Designing a minibinder against a Nocardioides IrrE N-terminal-like domain-containing protein

The starting design is a 72-residue minibinder with two helices and an intervening strand. Its first helix lies across target helices, its strand pairs with a target strand, and its second helix rests against a loop. The target is an IrrE N-terminal-like domain-containing protein from Nocardioides, or possibly one domain of it.

Target sequence: MREPVRSNHHPWRRFGQLTDWSLRWAELPEGVMGVTCHRSRTVTLAVGMSQAERRCTIAHETEHILRGPVDRAAAAREERIIDRTVAGLLLPRGGEVVDALVSARGHLETAADGLWVDDYLLQVRLATLNASDQLDAARRLAGVLI

Starting design: MSSPSSPENKLKNILKKFYKLEEKKEKIYKLVAQLKDYDPGVYKRYKKTSKQADKIIKKLEKKVKEQEEEEQ

Modelled complex:
Amino acid sequence: MREPVRSNHHPWRRFGQLTDWSLRWAELPEGVMGVTCHRSRTVTLAVGMSQAERRCTIAHETEHILRGPVDRAAAAREERIIDRTVAGLLLPRGGEVVDALVSARGHLETAADGLWVDDYLLQVRLATLNASDQLDAARRLAGVLI
Amino acid sequence: MSSPSSPENKLKNILKKFYKLEEKKEKIYKLVAQLKDYDPGVYKRYKKTSKQADKIIKKLEKKVKEQEEEEQ
Repeated sequence: MREPVRSNHHPWRRFGQLTDWSLRWAELPEGVMGVTCHRSRTVTLAVGMSQAERRCTIAHETEHILRGPVDRAAAAREERIIDRTVAGLLLPRGGEVVDALVSARGHLETAADGLWVDDYLLQVRLATLNASDQLDAARRLAGVLI
Repeated sequence: MSSPSSPENKLKNILKKFYKLEEKKEKIYKLVAQLKDYDPGVYKRYKKTSKQADKIIKKLEKKVKEQEEEEQ
């Protein structure tokens, strides 16, 4: 069995394995970063995003593809689930996330840049840290080690 | 309440802002789900800043209200 390499770190490779899906780039309505259309099997990404934003967005849209359509009543819950799933895929090790935030002295944007994710996805991951990692982050940001 | 500028509150402040933003994001998706042209086969990822979320919410609330008035 081959050691896990960077398959969870490569959302472009993961999307590329969906050979029946197309990728396009377009100007999208204000505030829209990406669109998954099941009918056309097309993912559209907004032009002008950063590399980190594109990486997070393609990972997010890929989850929509793999999970399939949901009823309108479940749409908001589905987005919450996908955000958390993507955060876990892109940032699998909570200790490394804490280390990055501490090194950035609590500056979210700096930490997110170092982790190659957008700010929102880093926030999602921080909200899902286990109790041990949350305590570690709080102590090290305060400069107190017990 | 502890000072928001103290070092031990940095994580708390990050999470507080996140939960407020997640609440706005949830409102956006619930409003989108109320539109007549909602398509369960089409998903959109929205930008996640508080100012952009408020702008999107206002636009969607207006569309839903206009749709409700047309149904009368």

All structures and outcomes here are computed rather than measured, so real binding may differ.

1. Problem: Binder K25, in the first helix, forms a salt bridge with target D83 and rests on Y120. Is the K25E design predicted to bind less well than the start? Solution: Yes, far less well. The binder adopts a different pose, with E25 just grazing target Q51 and W116. An acid facing D83 probably turns attraction into repulsion.

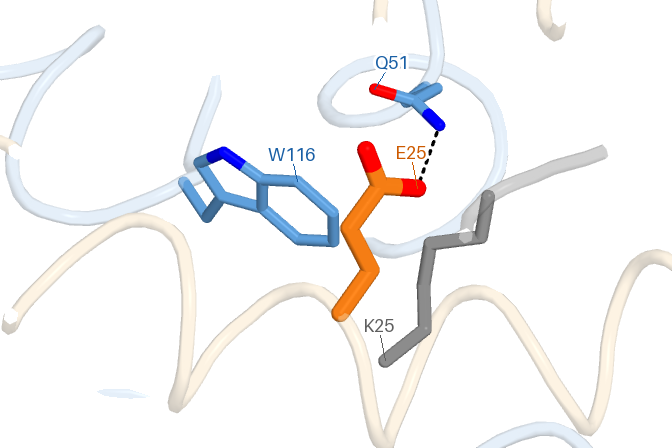
K25E near target Q51 and W116, with the earlier binder overlaid on the variant's pose (old side chain gray, new orange, target residues blue). Each close-up shows one of several predicted models, with close polar atoms joined by dashes; only those that persist from model to model count as bonds in the text.

2. Problem: Binder strand residue R45 pairs with the backbone of target M33 and G34, contacts C56, T57 and H60, and forms a salt bridge with D118. Is predicted binding enhanced by R45E? Solution: No, it is greatly diminished. The binder can no longer be placed reliably, perhaps because glutamate is repelled by target D118 and nearby E61.

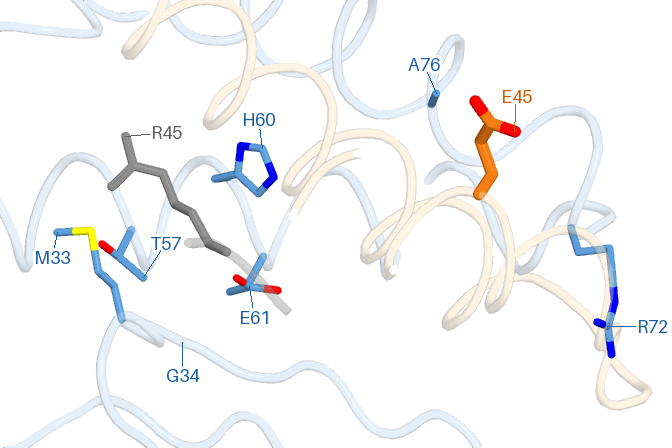
R45E overlaid on the earlier design's pose, with target M33, G34, T57, H60 and E61.

3. Problem: Binder strand residue Y43 pairs with target T36, lies against H38, H64, P69 and V70, and hydrogen-bonds to the V70 backbone. Is Y43S expected to be affinity-enhancing, affinity-reducing or affinity-neutral? Solution: Affinity-enhancing in the prediction, and it is carried forward. Serine keeps the pairing and hydrogen-bonds to target H64, while binder L35 and Y38 gain hydrogen bonds to target R72 and V70, respectively. These new polar contacts may account for the gain.

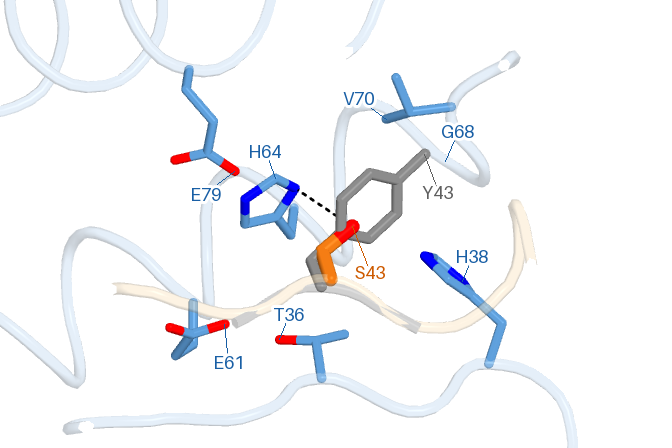
Y43S with target T36, H38, H64 and V70.

4. Problem: Binder F18, in the first helix, nestles among target Y120, Q123, V124 and A127. Is F18E harmful or helpful to predicted binding? Solution: Harmful, apparently. Glutamate keeps only Q123 and A127, and binder E22 loses its salt bridge with target R84. A charged group probably suits this largely nonpolar patch poorly.

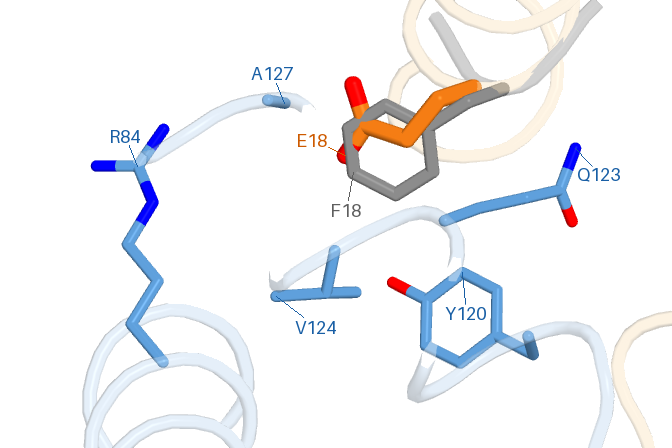
F18E with target Y120, Q123, V124 and A127.

5. Problem: Binder P7, in the opening loop, touches target A138 and A142. Does P7R favour or disfavour modelled binding? Solution: Neither, it seems, so proline stays. Arginine retains the A142 contact, and binder K48 gains a salt bridge with target D83. This peripheral position probably contributes little.

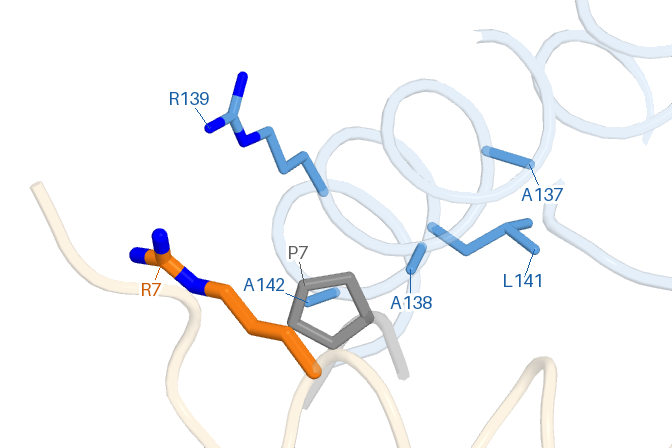
P7R with target A138, L141 and A142.

6. Problem: Binder Y46 ends the strand and leans on target V32. Is the Y46F design predicted to bind less well than the best design so far? Solution: Yes, less well. Phenylalanine still meets V32, but the backbone hydrogen bond between binder P40 and target V70 disappears. The local contacts do not explain why the hydroxyl matters.

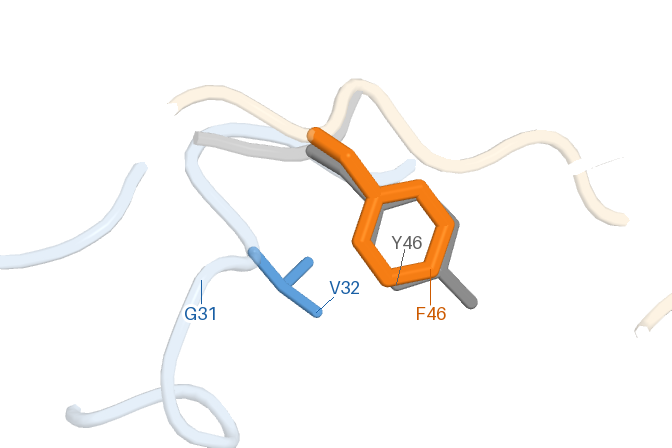
Y46F with target G31 and V32.

7. Problem: Binder Y29, in the first helix, covers target A76 and E79. Is computed binding enhanced by Y29R? Solution: No, it is diminished. Arginine touches A76 but makes no salt bridge with E79, despite their opposite charges. The flat ring probably fits this helical surface better than a flexible chain does.

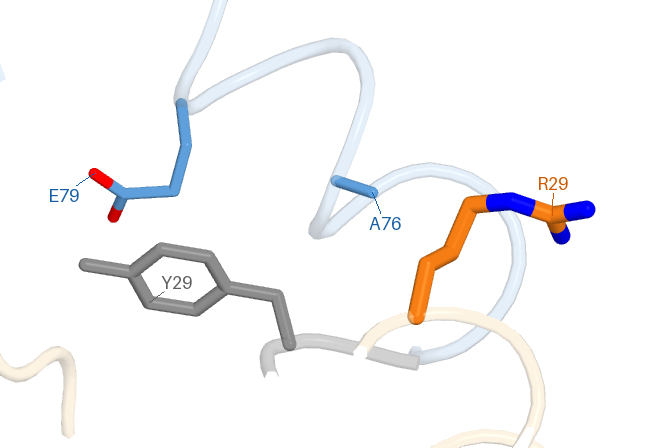
Y29R with target A76 and E79.

8. Problem: Binder E22, in the first helix, forms a salt bridge with target R84. Should E22R be expected to raise affinity, lower it or leave it alone? Solution: Predicted affinity is about the same, and glutamate stays. Arginine only brushes target R80 and Y120, which suggests that the original salt bridge is dispensable.

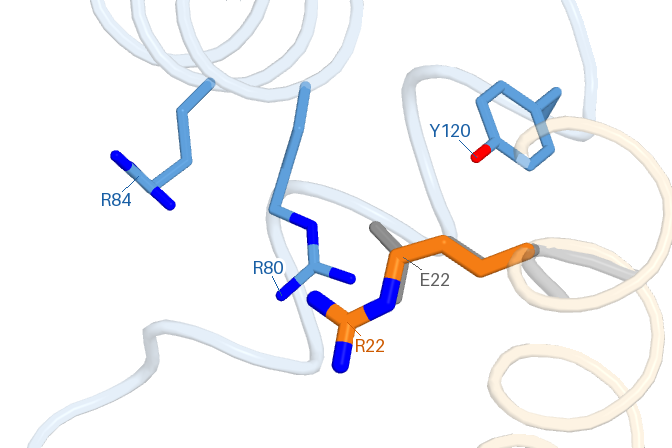
E22R with target R80, R84 and Y120.

9. Problem: Binder K59, in the second helix, makes a salt bridge with target E30. Is K59R harmful or helpful to modelled binding? Solution: Neither, apparently, and lysine stays. Arginine keeps the charge yet hardly contacts E30. The bridge may be worth little, as is common where water competes for charged groups.

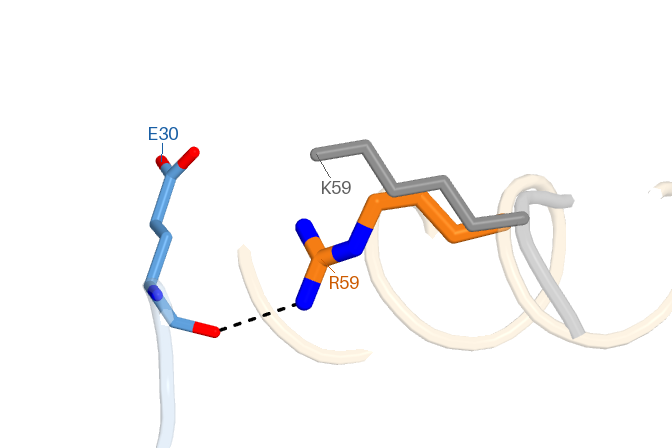
K59R with target E30.

10. Problem: The ring of binder F18 contacts target Y120, Q123, V124 and A127. Does F18I favour or disfavour predicted binding? Solution: It disfavours it. Isoleucine meets Q123 and L126 instead, and neighbouring contacts rearrange, with binder L15 leaving target L126 and A127. Taken with F18E, this suggests that the site needs the ring's size and shape as well as its nonpolar character.

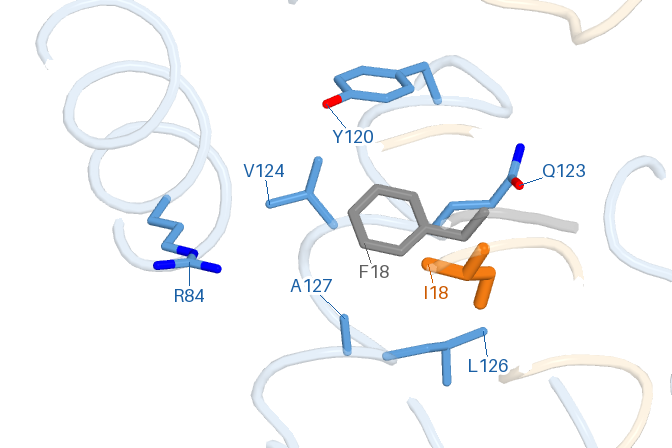
F18I with target Y120, Q123, V124, L126 and A127.

11. Problem: Binder S43 pairs with target T36 and hydrogen-bonds to H64. Is the S43W design predicted to bind less well than the best design so far? Solution: No, about as well, and serine stays. Tryptophan preserves those bonds, hydrogen-bonds to target E79 and reaches V70 and A75. Small size therefore seems unlikely to explain serine's advantage over tyrosine. The hydrogen bond to H64, shared by serine and tryptophan, is a better candidate.

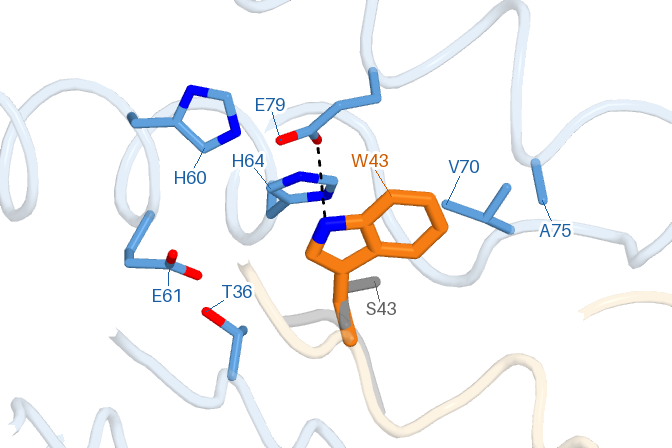
S43W with target T36, H64, V70, A75 and E79.

12. Problem: Besides pairing with target M33 and G34, binder R45 hydrogen-bonds to T57, touches H60 and forms a salt bridge with D118. Is predicted binding enhanced by R45V? Solution: No, it is essentially unaltered, and arginine stays. Valine gives up the side-chain bonds but keeps the pairing and sits against target T57, H60 and E61. As valine suits strands and carries no charge, the R45E penalty probably owes more to adding an acid than to losing the bridge.

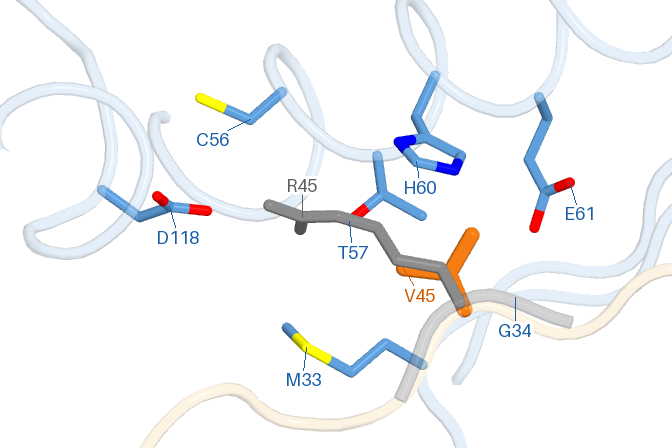
R45V with target M33, G34, T57, H60, E61 and D118.

13. Problem: Binder Q52, in the second helix, has no consistent contact with the target. Is Q52M expected to be affinity-enhancing, affinity-reducing or affinity-neutral? Solution: Affinity-enhancing, as modelled, and it joins Y43S in the best design so far. Methionine lies against target E30 and G31, while binder E22 and K25 gain hydrogen bonds to target Y120. The flexible, nonpolar side chain probably helps by covering more of the target loop.

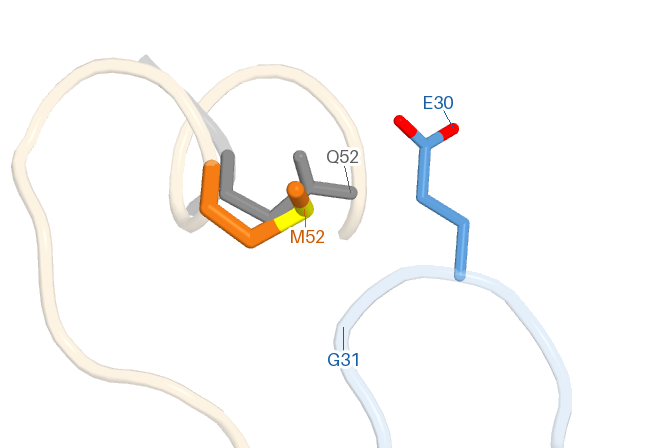
Q52M with target E30 and G31.

14. Problem: Binder Y46 still rests against target V32. Is Y46K harmful or helpful to predicted binding? Solution: Very harmful, apparently. No dependable bound arrangement emerges, so there are no new contacts to interpret. Together with Y46F, this suggests that both ring and hydroxyl matter, possibly in supporting the binder's own fold.

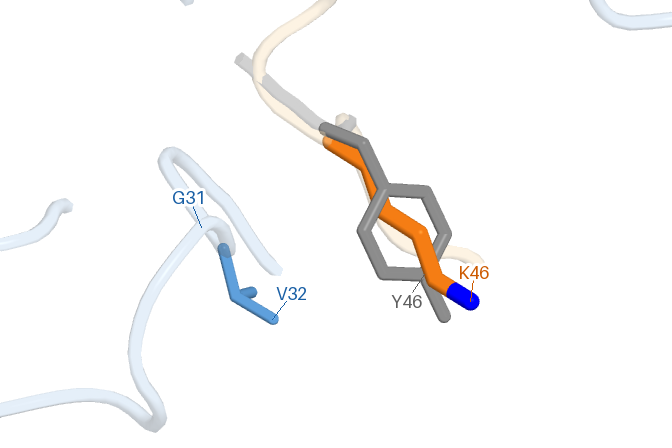
Y46K with target G31 and V32.

15. Problem: Binder L21, in the first helix, presses against target Y120. Does L21I favour or disfavour computed binding? Solution: Neither, it seems, and leucine stays. Isoleucine also meets Y120, so either branching pattern appears to provide enough nonpolar surface.

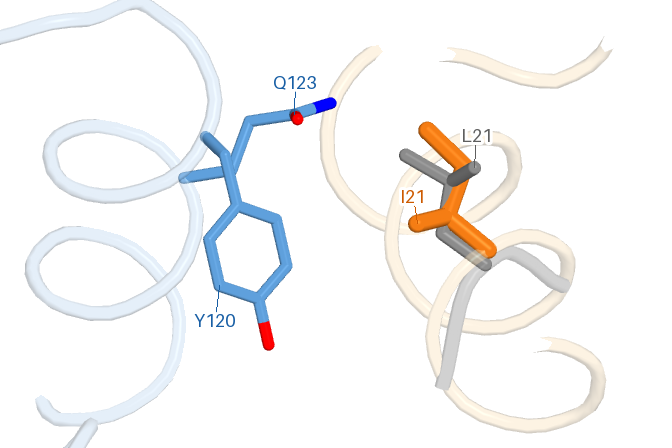
L21I with target Y120 and Q123.

16. Problem: Binder Y38, in the loop before the strand, hydrogen-bonds to the target V70 backbone and lies along D71, R72 and A75. Is the Y38Q design predicted to bind less well than the best design so far? Solution: Yes, less well. Glutamine merely grazes R72, and binder Y29 and P40 lose hydrogen bonds to target E79 and V70, respectively. Tyrosine probably anchors this loop by combining a broad ring with a well-placed hydroxyl.

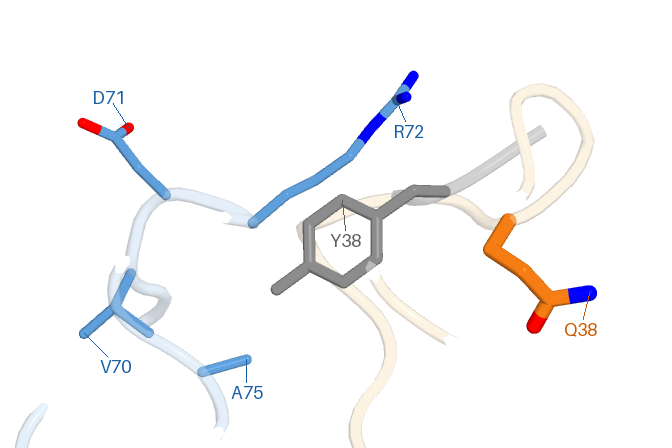
Y38Q with target V70, D71, R72 and A75.

17. Problem: Binder Y19, in the first helix, scarcely reaches target A127. Is modelled binding enhanced by Y19F? Solution: No, it is essentially unaltered, and tyrosine stays. Phenylalanine makes the same glancing contact, so this hydroxyl seems to contribute little.

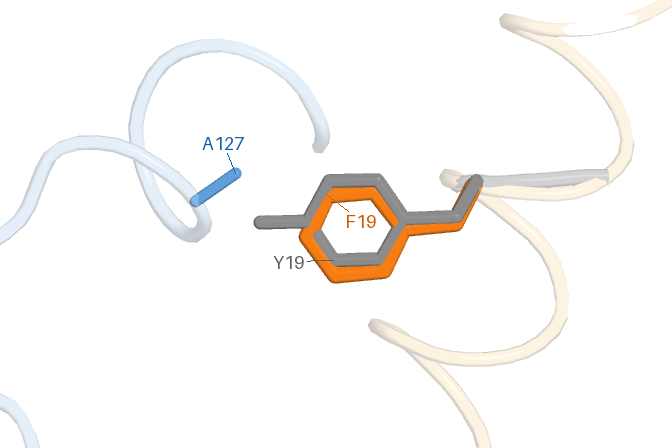
Y19F with target A127.

The best design overall carries the substitutions Y43S and Q52M. It is predicted to bind far better than the start, with a confidently modelled interface.

Final design: MSSPSSPENKLKNILKKFYKLEEKKEKIYKLVAQLKDYDPGVSKRYKKTSKMADKIIKKLEKKVKEQEEEEQ

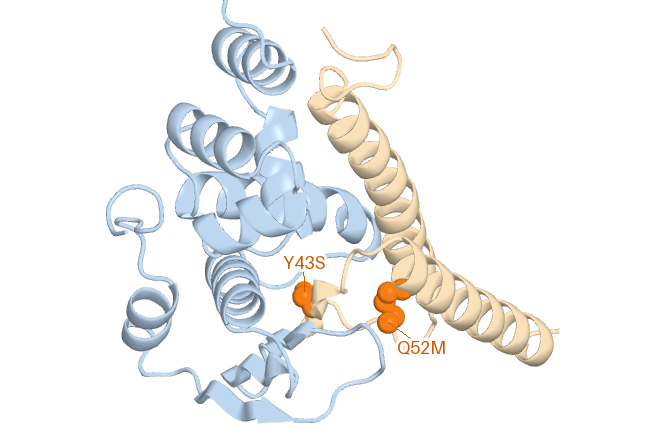
The final complex, with the target pale blue, the binder pale orange and the Y43S and Q52M side chains as orange spheres.

The predictions favour a binder that pairs its backbone with the target stretch from G31 to H38 and lays a helix across the surface around target Y120. On that helix, they favour phenylalanine at 18 for the nonpolar patch, lysine at 25 facing target D83, and tyrosine at 29 over target A76 and E79. Elsewhere in the binder, they prefer tyrosines at 38 and 46, a hydrogen-bond partner for target H64 at 43 (serine or tryptophan), and methionine at 52 against target E30 and G31.

Binder positions 7, 19, 21, 22 and 59 tolerate the substitutions tried, and 45 accepts valine as well as arginine, so a salt bridge alone does not mark a position as essential. The predictions argue against giving up the rings at binder positions 18, 29 and 38 or the hydroxyl at 46, and most strongly against glutamate at 25 or 45 and lysine at 46.